Exploring a minibinder's interface, mutant by mutant

The target is Gamma-glutamylcyclotransferase AIG2-like domain-containing protein.

Target sequence: MKNKLYIAYGSNLNLPQMAHRCPSAKVVGASEIKDYALLFRGGRSGAVATVEPCEGSSVPVLLWNITPRDEQALDVYEGYPSFYEKQSMELPLDDRTVSAMVYVMTPGHRLGYPSDYYYNTIREGYETAGFDTAVLEQAVDYTEQLMESEPEPEQQSLFGFGGLKWW

Starting binder: QELSEDELERRKAREKAAKLFAELREALERFKENGDIEEFISRFKKVIKYMRENASKFEEDEHDIFSAQLYSLEEAGVDILEEQKRQ

Every structure and binding outcome here comes from computation rather than experiment.

Q: Y71N: keep or toss, going by predicted binding?

A: Keep; predicted binding improves greatly, making this the best design so far. In the binder's third helix, Y71 rests against target W166. The smaller asparagine hydrogen-bonds to W166 and to the backbone of target G42 and S45, and touches G43. A short amide probably suits this glycine-rich loop because it can fit close to the exposed backbone.

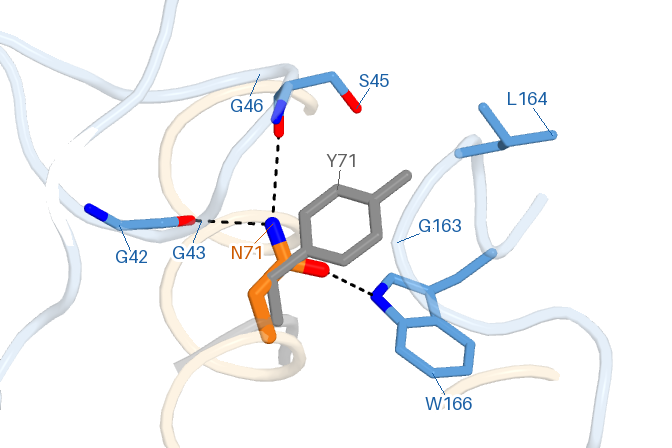
Y71N beside target G42, G43, S45 and W166, with the old side chain gray, the new one orange and target residues blue. These views use one predicted model apiece and draw its polar contacts as dashes; the text follows the consensus of the predictions, so the two can differ.

Q: What's the predicted binding outcome of A22N/I65M?

A: No meaningful shift, so neither is kept. Position 22, in the first helix, makes no lasting target contact with either residue. In the third helix, methionine retains I65's contacts with target V48, Y77 and F83 and also reaches E78 and Y84. This largely hydrophobic patch seems to accept either nonpolar side chain.

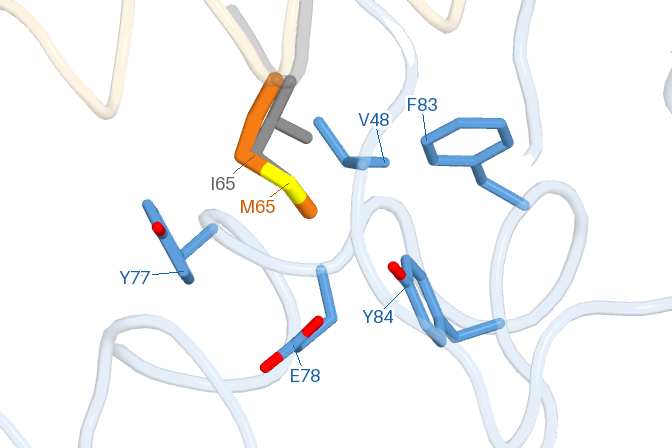
I65M with target V48, Y77, E78, F83 and Y84.

Q: Is the target expected to be bound less tightly after E60Q/D61S?

A: No, more tightly in the model, and both are carried forward. At the start of the third helix, position 60 stays against target Y117. Binder D61 has a salt bridge to target R21 and hydrogen bonds to S11 and Y77; serine instead bonds to Q17 while still touching Y77. Shedding negative charge here may help despite the lost salt bridge, but neither mutation is tested alone.

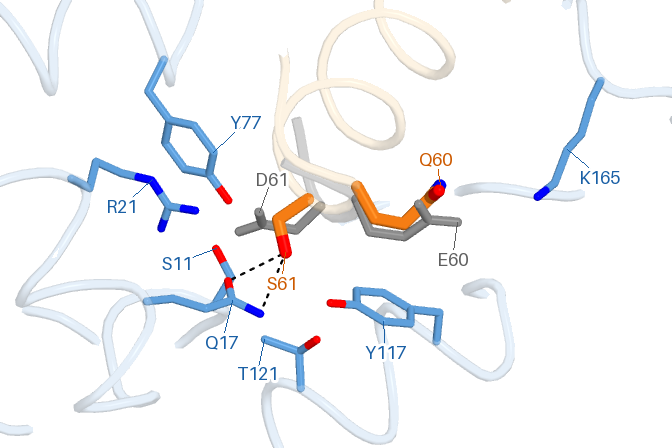
E60Q/D61S with target S11, Q17, R21, Y77 and Y117.

Q: Should the R52K/E62Q mutant be predicted to bind worse than the best design so far?

A: No, about the same, and it is set aside. In the second helix, lysine keeps R52's contact with target W167 but drops its hydrogen bond to the W166 backbone. In the third, Q62 stays against target Y77 and adds a bond to its backbone. The changes may offset each other, or both may matter little.

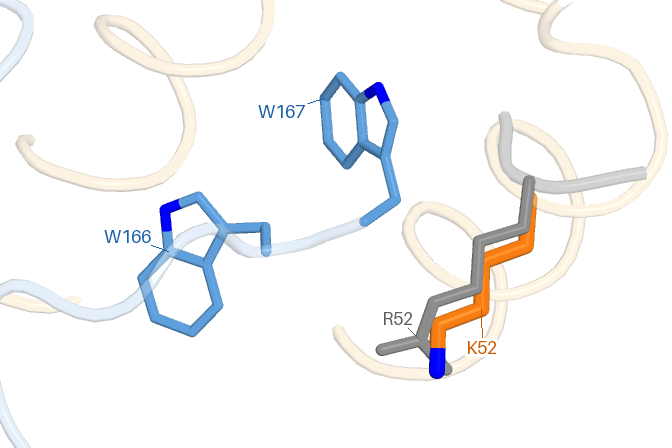
R52K with target W166 and W167.

Q: Is predicted binding worse or better with A22N alone?

A: Neither; it is unchanged, and alanine stays. Binder S67 picks up a contact with target W167, but position 22 still has no consistent partner, which probably explains the indifference.

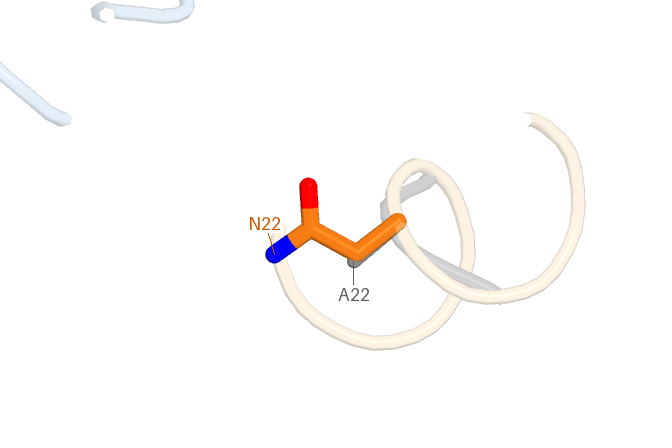
A22N, with no target residue near enough to be drawn.

Q: If the best design so far acquired E62Q/L70E, which way would predicted binding move?

A: Sharply downward, so the pair is dropped. Binder position 62 still touches target Y77. In the third helix, L70 lies against target W166 and W167, whereas glutamate holds neither, and the binder shifts on the target. E62Q was tolerated alongside R52K, so suspicion falls on putting a charge where leucine covers aromatic rings, though L70E is not tested alone.

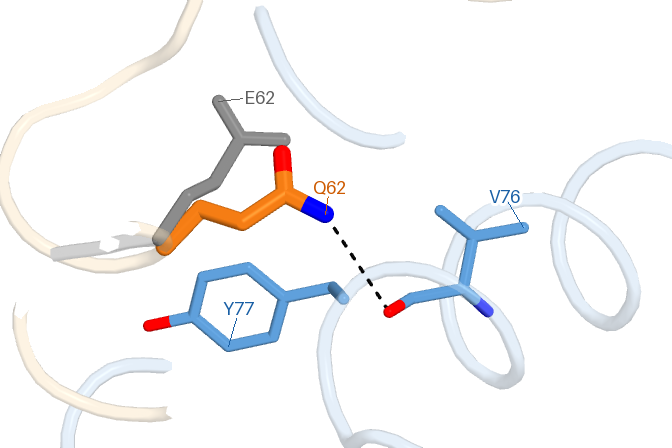
E62Q with target V76 and Y77.

Q: R25Y/H63K: keep or toss, on the computed result?

A: Keep; predicted binding improves, and this becomes the best design so far. In the first helix, tyrosine touches target S82 as arginine does. In the third, lysine stays against target W167 but gives up histidine's hydrogen bond to it. Binder S67 now bonds to W167, and A55 gains contact with it as L70 loses it. That rearrangement may help, but the credit cannot be divided between the mutations.

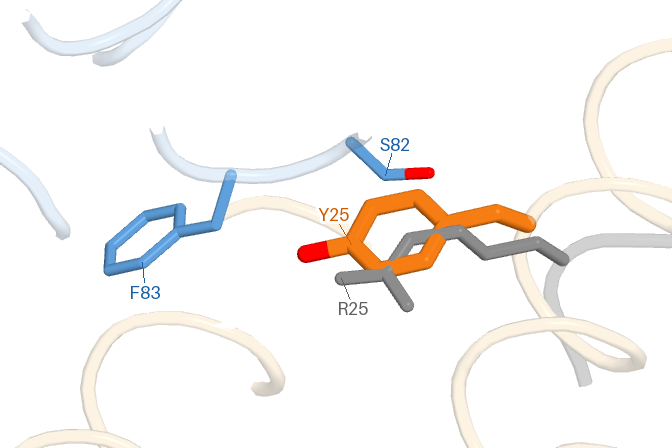
R25Y with target S82 and F83.

Q: What's the modelled binding outcome of Y25F/E75D?

A: No real shift, so both are left out. Binder F25 still meets target S82, suggesting that the tyrosine hydroxyl is dispensable. In the third helix, the shorter D75 keeps E75's contact with target R110.

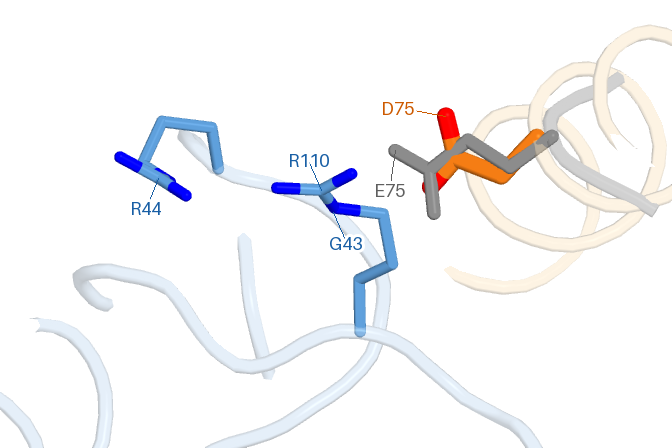
E75D with target G43, R44 and R110.

Q: Does the model have the target bound less tightly after I41M/F66W?

A: No, about equally tightly, and the pair is not adopted. Binder position 41, in the second helix, still touches target F159, and position 66, in the third, still touches W167. Both remain hydrophobic, and the larger ring finds no new partner.

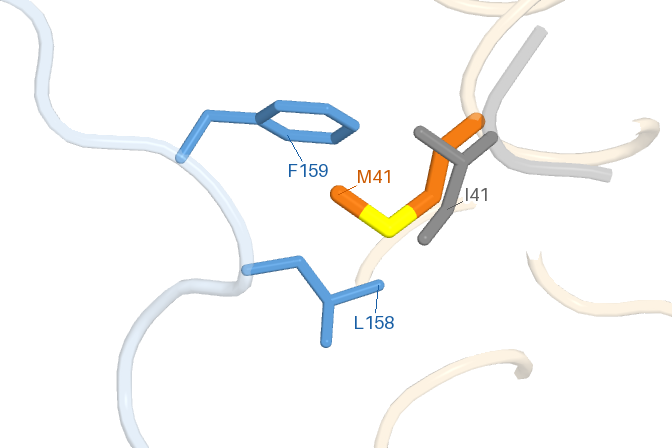
I41M with target L158 and F159.

Q: Is the S72E mutant expected to bind worse than the best design so far?

A: Yes, worse by prediction, so serine stays. In the third helix, S72 hydrogen-bonds to target H109. Glutamate keeps that bond, touches G42 and adds bonds to the G43 and R110 backbone, while binder N71 loses contact with G43. The added contacts do not explain the decline; perhaps a long, charged side chain crowds the loop that N71 holds.

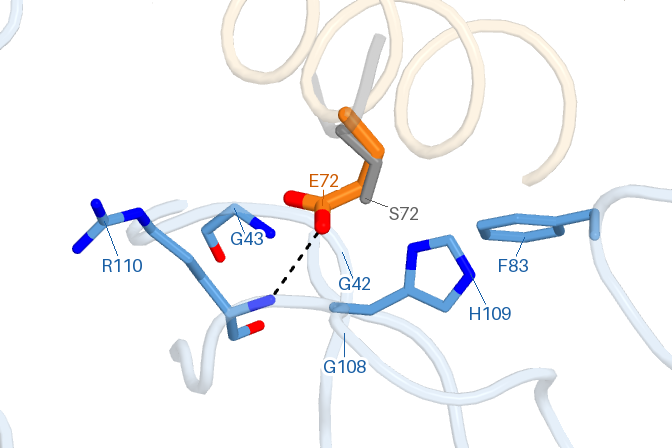
S72E with target G42, G43, H109 and R110.

Q: Is computed binding worse or better with E75K/L81M?

A: Neither; it holds level, and nothing is carried forward. Binder position 75 touches target R110 even with its charge reversed, which argues against an important charge pairing. Farther along the third helix, M81 settles against target L158, which leucine only grazes, without a net benefit.

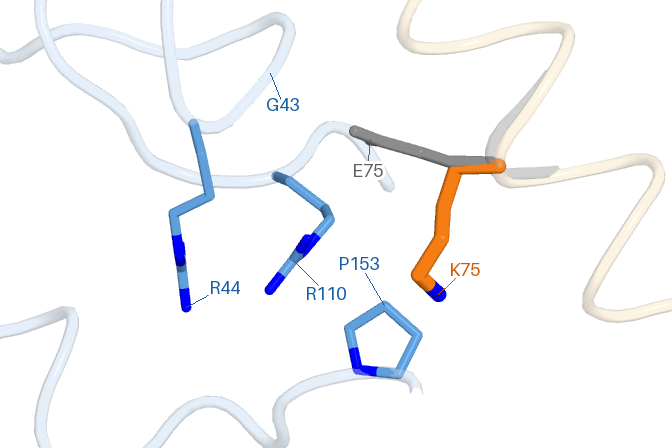
E75K with target G43, R44, R110 and P153.

Q: Supposing the best design so far took on F44H/S61E, where would modelled binding go?

A: Downward, so both are discarded. In the second helix, F44 nestles among target F159, F161 and W166; the more polar histidine retains only F159. Binder E61 keeps the bond to target Q17 and adds one to Y117, while binder E59 loses its salt bridge to R21. Thinner aromatic packing or the returning negative charge could each be responsible.

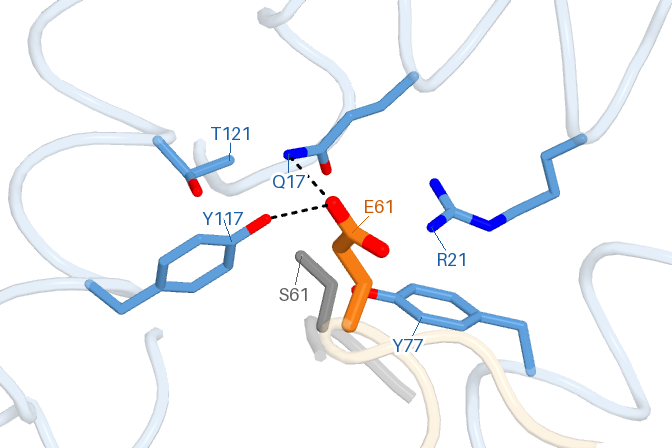
S61E with target Q17, R21, Y77 and Y117.

Q: Q69D/S72L: keep or toss, as far as predicted binding goes?

A: Toss; predicted binding worsens greatly. In the third helix, Q69 lies against target F83 and S72 bonds to H109. The mutant cannot be placed reliably on the target, so its contacts are unknown. Aspartate puts a charge near an aromatic ring, and leucine adds bulk without a hydrogen-bonding group. Either could hurt, and crowding at 72 would also fit the S72E result.

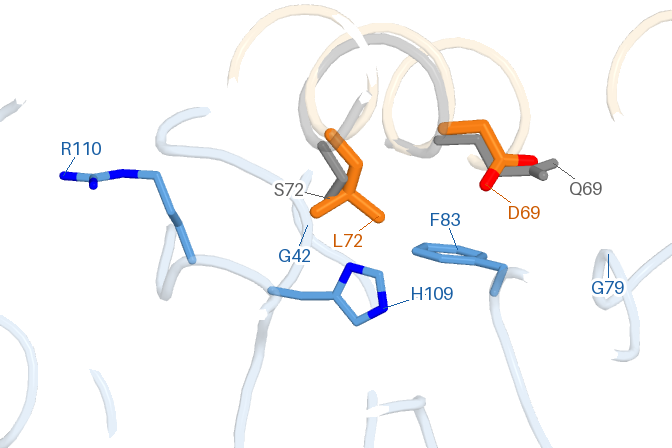
Q69D/S72L with target G42, F83, H109 and R110.

Q: What binding outcome is computed for F66H/L81V?

A: No appreciable change, so the pair is passed over. Binder H66 meets target W167 as phenylalanine and tryptophan do, suggesting that various rings serve here. Binder V81, like leucine, only brushes target L158.

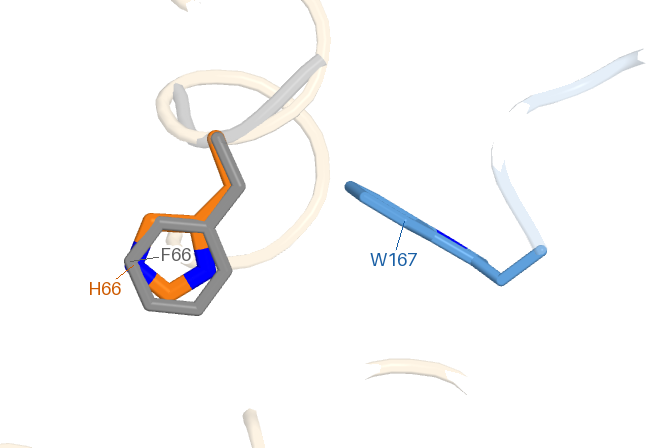
F66H with target W167.

Q: Will the target be held less tightly after E74I, according to the prediction?

A: No, about as tightly, and glutamate stays. In the third helix, E74 touches target F159 and W166 and forms a salt bridge with K165. Isoleucine keeps F159 but exchanges the others for Q156 and F161. New nonpolar contact plausibly compensates for the lost charge pair.

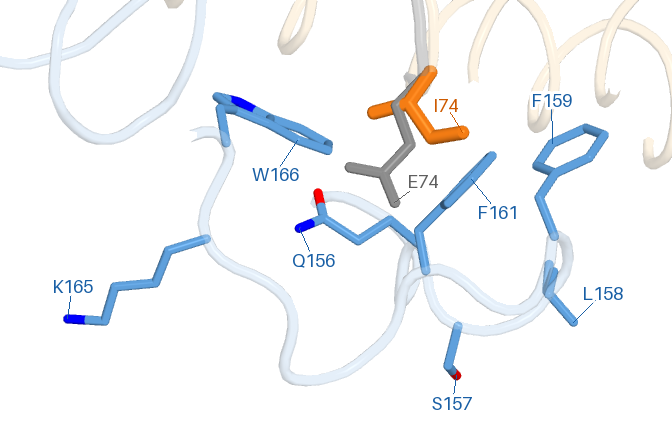
E74I with target Q156, F159, F161, K165 and W166.

Q: Should we expect the F58V/I65E mutant to bind worse than the best design so far?

A: Yes, it is predicted to bind worse and is dropped. In the loop before the third helix, F58 touches target W167, a contact valine fails to maintain. Binder E65 keeps target V48 and Y77 but loses F83 and sits near the negatively charged E78. Lost aromatic contact and charge repulsion are both plausible causes, and this mutant cannot separate them.

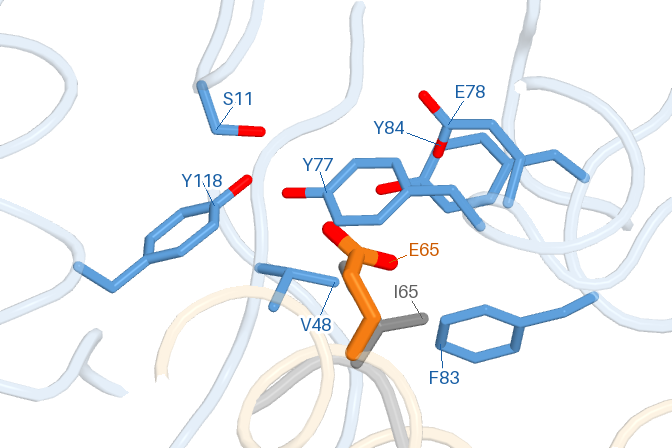
I65E with target V48, Y77, E78 and F83.

Q: Is binding predicted to be worse or better with F58Y?

A: Neither; it is essentially unchanged, so phenylalanine remains. Tyrosine in this binder loop preserves the contact with target W167, and its hydroxyl appears to add nothing.

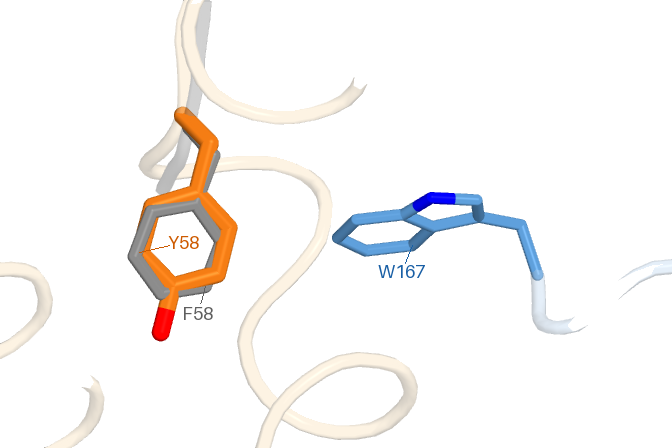
F58Y with target W167.

Q: If I41R/K63L were added to the best design so far, which direction would computed binding take?

A: Probably none; it stays flat, and neither is kept. Binder R41 still meets target F159, perhaps through its long nonpolar stem, and L63 still meets W167. Binder S67 loses its hydrogen bond to W167 while L70 regains contact, so that bond alone seems unlikely to explain the earlier gain from R25Y/H63K.

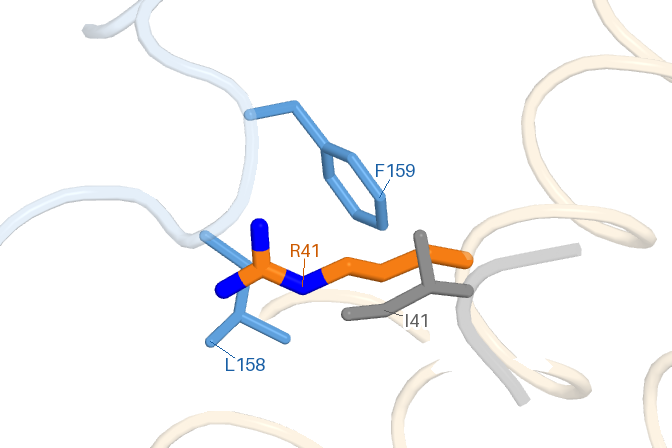
I41R with target L158 and F159.

The best design overall carries R25Y/E60Q/D61S/H63K/Y71N. It is predicted to bind far better than the starting binder, with a confidently modelled interface.

Final binder: QELSEDELERRKAREKAAKLFAELYEALERFKENGDIEEFISRFKKVIKYMRENASKFEQSEKDIFSAQLNSLEEAGVDILEEQKRQ

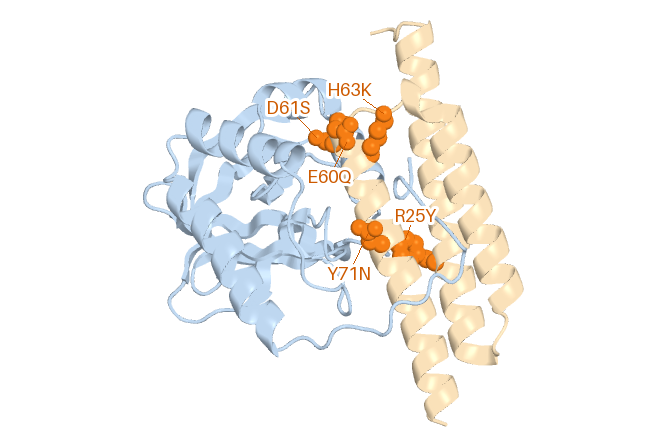
The final complex, with the target pale blue, the binder pale orange and side chains that differ from the start as orange spheres.

Q: What does this target want from a binder?

A: The predictions most clearly favor asparagine over tyrosine at binder position 71, where it bonds to the target's G42 to S45 loop and W166. Next door, they favor a small, polar serine at 72, facing target H109. They also favor the neutral pair Q60 and S61 near target Y117 and Q17, and Y25 together with K63, although each pair is supported only as a unit.

The rest of the modelled interface is largely hydrophobic. Binder F44, I48 and L70 cover the target's aromatic tail around F159, F161 and W166, rings at 58 and 66 meet W167, and isoleucine or methionine at 65 suits target V48, Y77 and F83. Binder positions 22, 41, 74, 75 and 81 tolerate the substitutions tried.

The predictions argue against glutamate at 72. With less certainty, since these come in pairs, they discourage leucine at 72, acids at 61, 65, 69 and 70, histidine at 44 and loss of the ring at 58. Additional contacts alone do not guarantee better predicted binding.